# Designing a minibinder for a polymerase nucleotidyl transferase domain

The site on this polymerase nucleotidyl transferase domain-containing protein mixes exposed hydrophobic side chains with acids, bases and open backbone groups. A binder must cover the greasy parts without stripping water from polar groups that it cannot pair. Every structure and every effect on binding described here is a computational prediction, not an experimental measurement.

Target: MKEIKEITKKDVQDAEIYLYGSVVEGDYSIGLSDIDVAIVSDVFEDRNRKLEFFGKITKKFFDSPFEFHILTKKEWKMSKRFIRKYRRLDLIT

Starting binder, 84 residues: MKRLFEFSVKVRDKNDREYEVTPWMDENGELHVESDEDAERLVRSPAFQDLFNLLAAIARERKAKGGPPRRKRILFEFPLEDDQ

Predicted structure:
Amino acid sequence: MKEIKEITKKDVQDAEIYLYGSVVEGDYSIGLSDIDVAIVSDVFEDRNRKLEFFGKITKKFFDSPFEFHILTKKEWKMSKRFIRKYRRLDLIT
Amino acid sequence: MKRLFEFSVKVRDKNDREYEVTPWMDENGELHVESDEDAERLVRSPAFQDLFNLLAAIARERKAKGGPPRRKRILFEFPLEDDQ
């Protein structure tokens, strides 16, 4: 988690990072686990920036349980409607 | 035909309609796209082609390293009707 925050803030200083998925939403005991990571910034309104960052983070963490979603603030607002619980990573040192 | 790498791409248009497009790589390293019937416009768009090329590069690198089969989920918002 700390490495994700460091890489993201180095590239996109204003990014907000949110965690959700079965592990965060309290489903630890069901035997299926993933960790959804939303990286949110209006920098990603530029498709080239979105794709560049997506490629960087996905290649580094490809074999991990993390599934990355690179979103603008508007896109995150829409996605939040379907998420029961999430935590904000970049406020946790 | 076995799928070495598969990317599940969900795309929303501005009307909150979701489409699923699935780029995948076979065991020979060849690339394919599976899509919902009404996602043809998305598949031909420059935005999807840019994403497809990025995913292809990632898949080729993973294949060269002998990585296990993998499925990744991707959310990508796509204005299908507003580019006209």

Each trial alters the template, meaning the best design so far. Substitutions are always in the binder, and target residues are marked as such.

## Helix 2 and strand 4

Trial 1 is L54->F + L75->K. Binder L54, in helix 2, rests against target L51, F54 and G55, while L75, in strand 4, grazes target H69, L71 and S79. The calculation disfavors the pair and finds no reliable pose. The ring may crowd the target helix, or the lysine may suit its surroundings poorly.

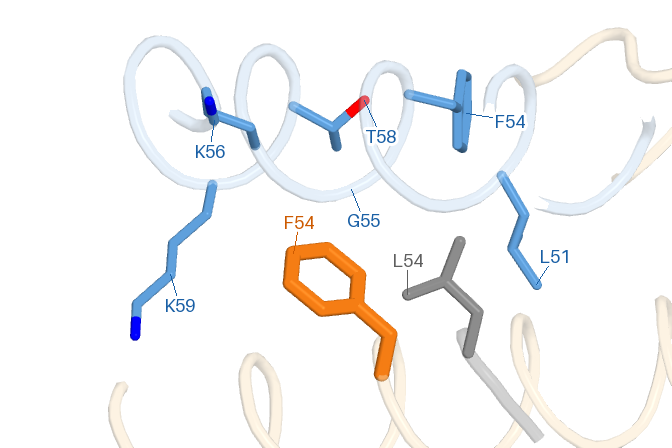
L54->F, with the old side chain in gray, the new one in orange, and target residues including L51, F54 and G55 in blue. Here and below, any dashes link polar atoms that lie close in one sampled model; the description keeps to bonds found in a majority of the models.

Trial 2, D50->V + R62->V, alters helix 2, where D50 touches target L51, and R62 lies on target F62 and forms a salt bridge with target D63. The variant is expected to be a weaker binder. Its placement is uncertain, perhaps because the salt bridge is gone and valines fit helices poorly.

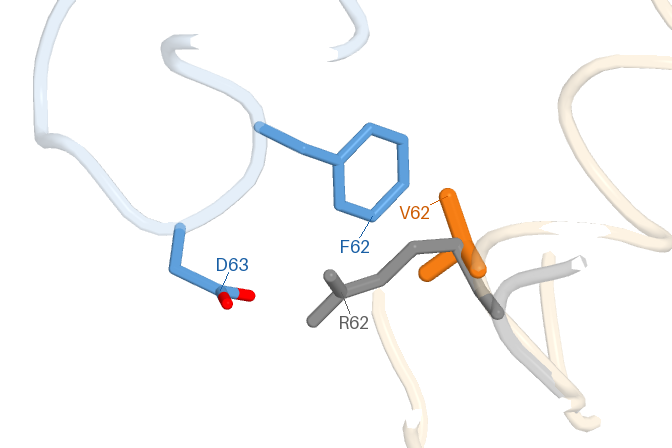
R62->V near target F62 and D63, with the variant overlaid on the template's pose.

Trial 3 combines L51->E + I74->G + E77->L. Binder L51 meets target L51, I74 meets target F54, and E77 sits against the like-charged target E75. The set is strongly disfavored, and no dependable complex emerges. Losing hydrophobic side chains probably outweighs any relief from charge repulsion.

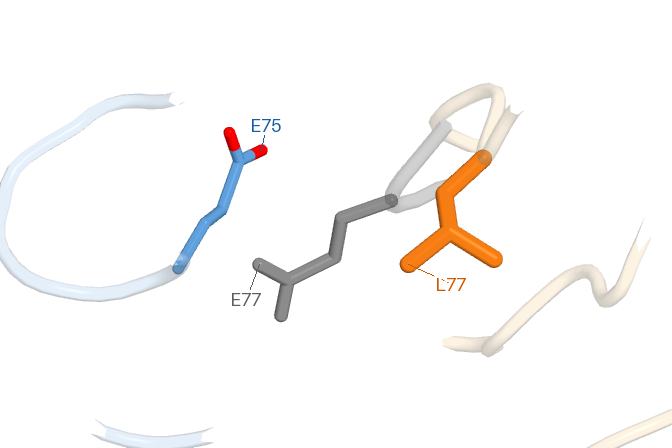
E77->L beside target E75, with the variant overlaid on the template's pose.

## The strands and the start of helix 2

Trial 4 is K10->R + L75->F. K10, in strand 1, has no steady partner, and L75 only brushes target H69, L71 and S79. The calculation favors this design, which becomes the template. R10 forms a salt bridge with target E67, and F75 packs against target H69. The charge pair, the broad ring or both could account for the gain.

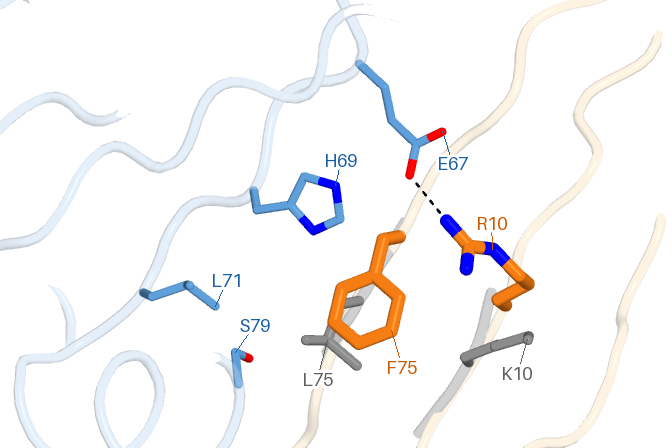
K10->R + L75->F with target E67, H69, L71 and S79.

In trial 5, A47->G + K72->I + E77->A, the old A47 touches target R47, and the backbone of E77 hydrogen-bonds to target K50. K72 lies on target F62 and bonds to the backbone of target F62, S64 and F66. Weaker binding is expected, and the variant cannot be placed with confidence. A plausible cause is that isoleucine lacks the amine that lysine offers to backbone carbonyls.

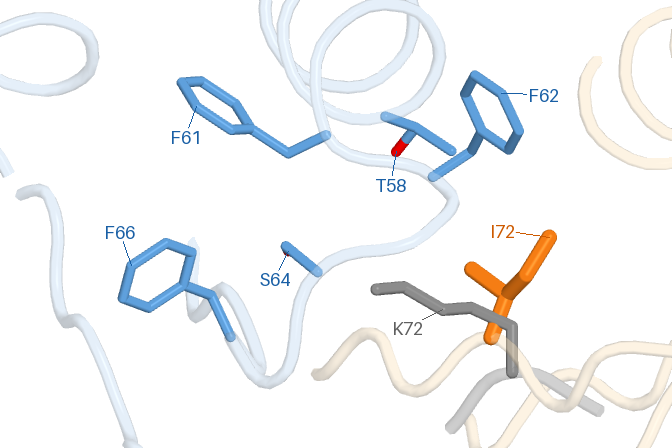
K72->I among target T58, F61, F62, S64 and F66.

Trial 6, A47->E + K72->Y, revisits the contacts with target R47 and the backbone around target F62. It is expected to be a much weaker binder. No pose is trustworthy, but tyrosine is unlikely to replace an amine that can donate several hydrogen bonds at once. The glutamate's share is unknown.

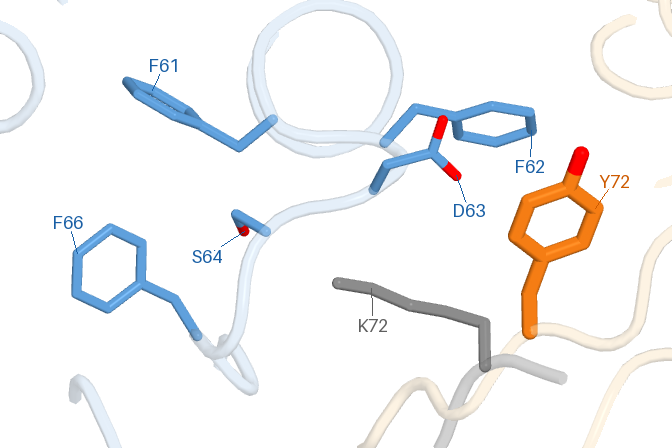
K72->Y beside target F61, F62, D63, S64 and F66.

Trial 7 makes E77->S alone, at the residue whose backbone bonds to target K50. The substitution is favored and carried forward. Serine keeps that bond and adds one to target E75, so a small neutral group probably suits this acidic neighbor better than another acid does. Earlier removals of the glutamate came with other changes that may have masked a benefit.

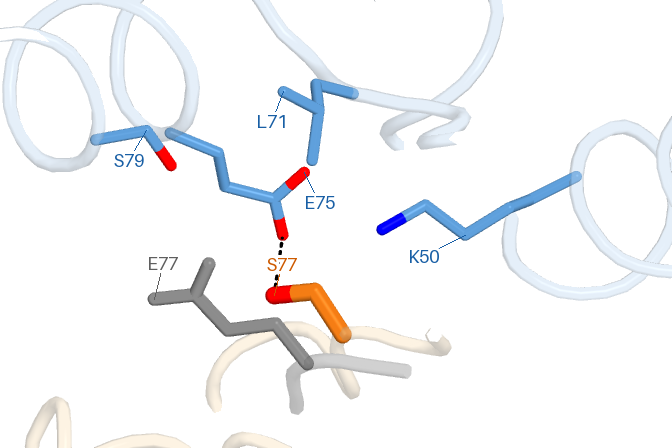
E77->S with target K50, L71, E75 and S79.

Trial 8, R71->A, trims a strand 4 residue that has no lasting target contact. The calculation is essentially indifferent, and the template keeps R71. Alanine finds no partner either, suggesting that this side chain adds little to the interface.

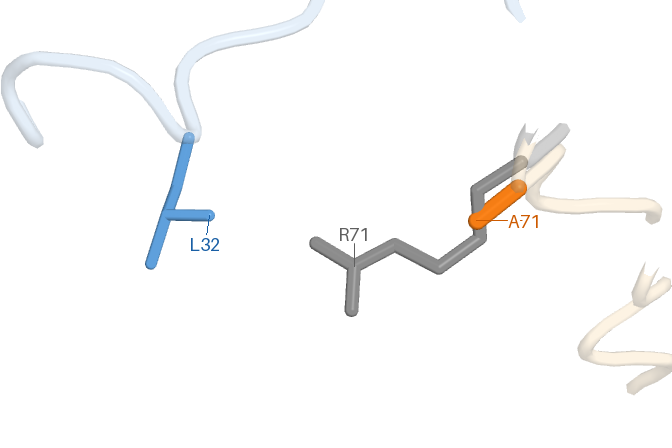
R71->A with target L32.

Trial 9 is A47->G + K65->A + F76->W. A47 touches target R47, K65 has no regular partner, and F76 lies against target K50, L51 and F54. Expected to be a stronger binder, this becomes the template. W76 covers the same residues, G47 hardly reaches target R47, and A65 stays free.

Elsewhere, binder R12 gains a bond to the backbone of target E75, I58 reaches target T58, and L80 reaches target M78. Binder L51 leaves target L51, and S77 loses its bond to target E75. The larger ring may fill the patch better, or glycine may let the helix settle differently; the trial cannot separate them.

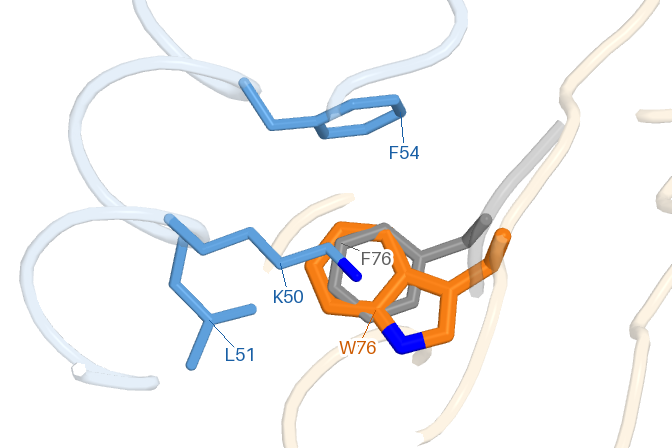
F76->W against target K50, L51 and F54.

## The region around target H69 and E75

Trial 10, R12->M, replaces a strand 1 arginine that hydrogen-bonds to target S79 and the backbone of target E75. It is disfavored. M12 holds no contact and binder L80 leaves target M78, although binder E61, R70 and S77 pick up contacts. The likely cost is the loss of hydrogen bonds that methionine's side chain cannot donate.

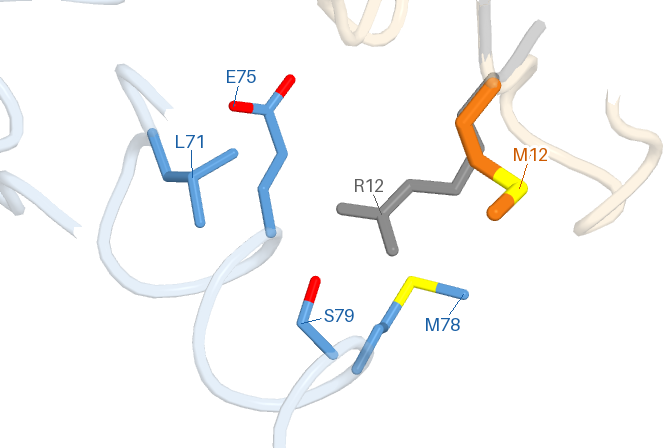
R12->M near target L71, E75, M78 and S79.

Trial 11 is F75->T + S77->R + P79->I. F75 lies on target E67 and H69, the S77 backbone bonds to target K50, and loop residue P79 skims target E75. Much weaker binding is expected. T75 bonds to target E67 and still meets target H69, R77 keeps the backbone bond and rests on target E75, and I79 has no partner. However, binder R12 loses its hydrogen bonds and D16 its salt bridge to target R81, which may outweigh the local gains.

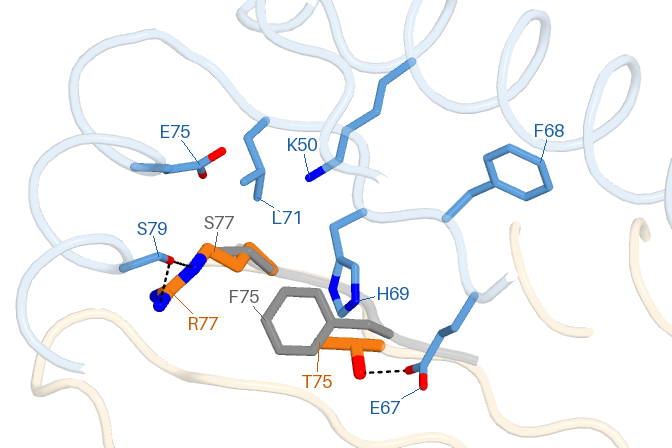
F75->T + S77->R with target residues including K50, E67, H69 and E75.

Trial 12, R12->M + D82->E, changes the arginine bonded to target E75 and S79, along with a loop aspartate paired with target K74. The calculation disfavors it. Neither new residue keeps a steady contact, and binder L80 again leaves target M78, while S77 regains its bond to target E75. Judging by trial 10, losing R12 could be explanation enough.

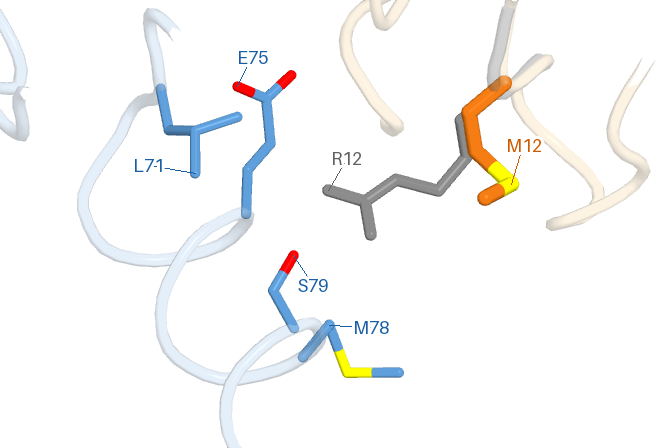
R12->M in this variant, with target L71, E75, M78 and S79.

## The target's F62 loop and the interface rim

Trial 13 is K14->E + K72->Y + F75->L. Loop residue K14 has no stable partner, K72 bonds to the backbone of target F61, F62, S64 and F66, and F75 covers target E67 and H69. The combination is heavily disfavored. Y72 packs against target T58 and F62 but bonds only to the latter's backbone, and L75 scarcely meets target H69. The pose shifts, and binder R10 and R12 lose their polar contacts, suggesting that strand 4 helps position strand 1.

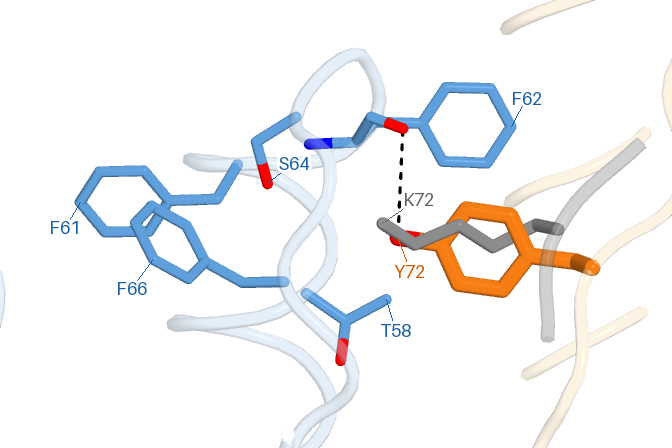
K72->Y among target T58, F61, F62, S64 and F66.

Trial 14 makes P46->Y + D50->Y + R73->L. P46 grazes target R47, D50 pairs with that arginine and touches target L51, and R73 forms a salt bridge with target E67. A far weaker binder is expected, with no convincing pose. Removing charge pairs and adding bulky rings to helix 2 could both contribute.

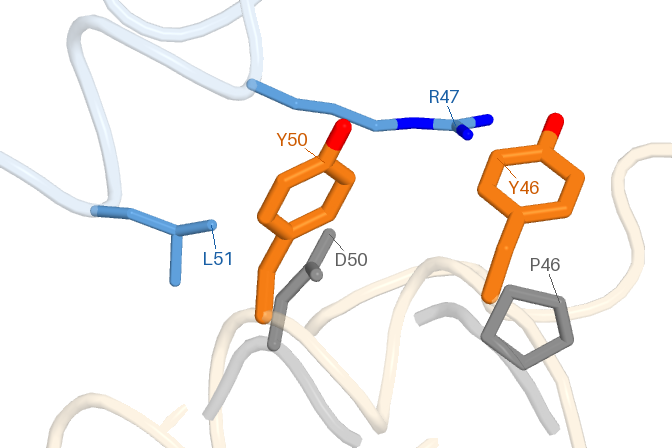
P46->Y + D50->Y near target R47 and L51.

Trial 15 is D16->G + K72->A + F78->I. D16, in strand 2, pairs with target R81, K72 holds the backbone around target F62, and F78 brushes target E75. The calculation strongly disfavors the set. G16 and I78 have no steady contacts, and A72 still touches target F62 but makes no hydrogen bonds. Binder R71 gains backbone bonds to target D63, while binder R12, L51 and I58 each give up a contact. Every variant lacking K72 fares poorly, which implicates its amine, though no trial changes it alone.

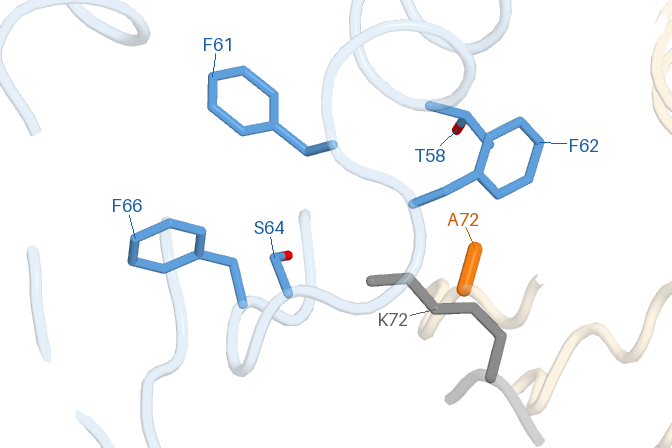
K72->A with target T58, F61, F62, S64 and F66.

Trial 16, D82->E, lengthens the acid paired with target K74. Predicted binding is about unchanged, and D82 stays. E82 only skims that lysine, so this salt bridge seems to be worth little, and the decline in trial 12 probably belongs to R12->M.

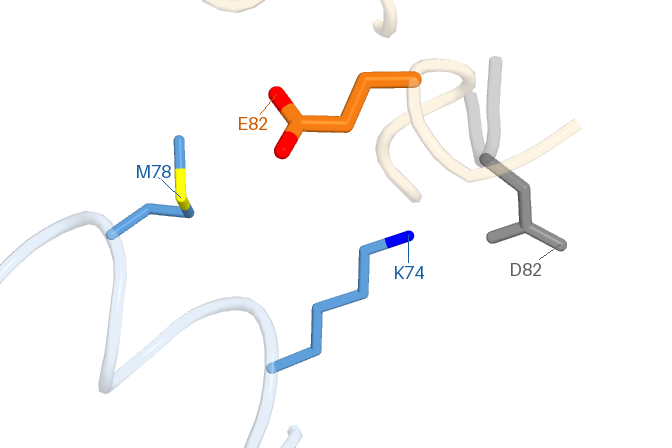
D82->E near target K74 and M78.

Trial 17 is K14->E + D16->G + P46->S. K14 has no steady partner, D16 pairs with target R81, and P46 lightly touches target R47. The design is favored and becomes the template. E14 and G16 make no lasting contact, and S46 remains marginal, so their own contacts do not explain the gain. It may be indirect: binder R12 now rests on target M78, and L80 meets target E75 and bonds through its backbone to target K74.

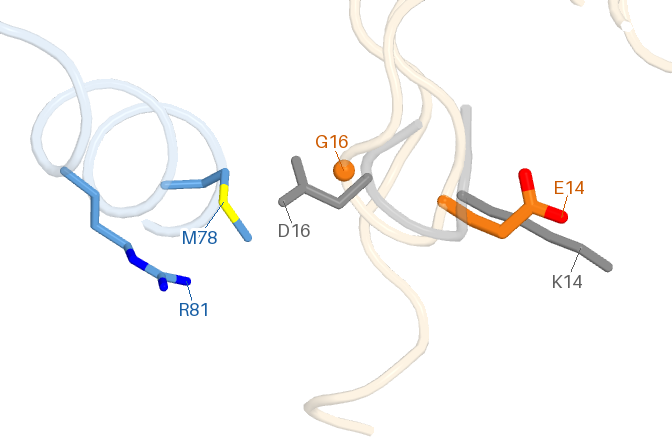
K14->E + D16->G with target M78 and R81.

## The whole interface

The best design is that of trial 17, carrying K10->R + K14->E + D16->G + P46->S + A47->G + K65->A + L75->F + F76->W + E77->S. Its interface is confidently modelled, and it is expected to be a much stronger binder than the starting design.

Final binder: MKRLFEFSVRVRDENGREYEVTPWMDENGELHVESDEDAERLVRSSGFQDLFNLLAAIARERKAAGGPPRRKRIFWSFPLEDDQ

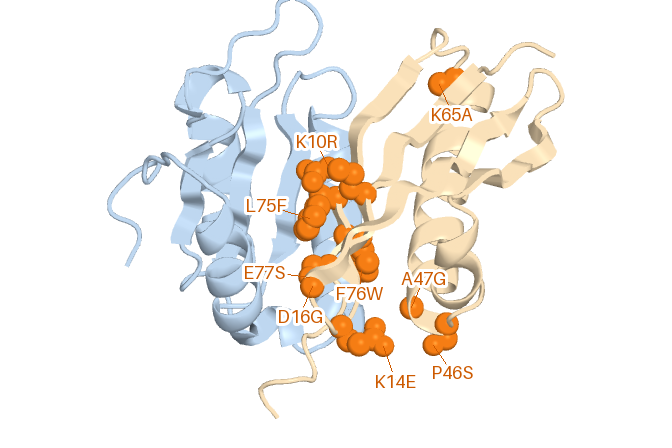
The final complex, with the target in pale blue, the binder in pale orange, and side chains that differ from the start as orange spheres.

The predictions favor a hydrophobic center, with binder L51, L54, I58, I74 and W76 covering target L51, F54 and F62, and an aromatic ring at binder position 75 against target H69. Around it they favor matched polar groups: K72 for the backbone near target F62, R12 for target E75 and S79, R10 for target E67, R62 and R70 for target D63, and the acids D50 and E61 for target R47 and K59. Only the preferences for R12 and a small neutral S77 rest on single substitutions; the others are inferred from combinations and contacts.

The calculation disfavors designs that remove the hydrogen-bond donors at binder positions 12 or 72, and combinations that put charge, glycine or extra bulk at positions 51, 74 or 54, respectively. The outer salt bridges from binder D16 and D82 appear dispensable.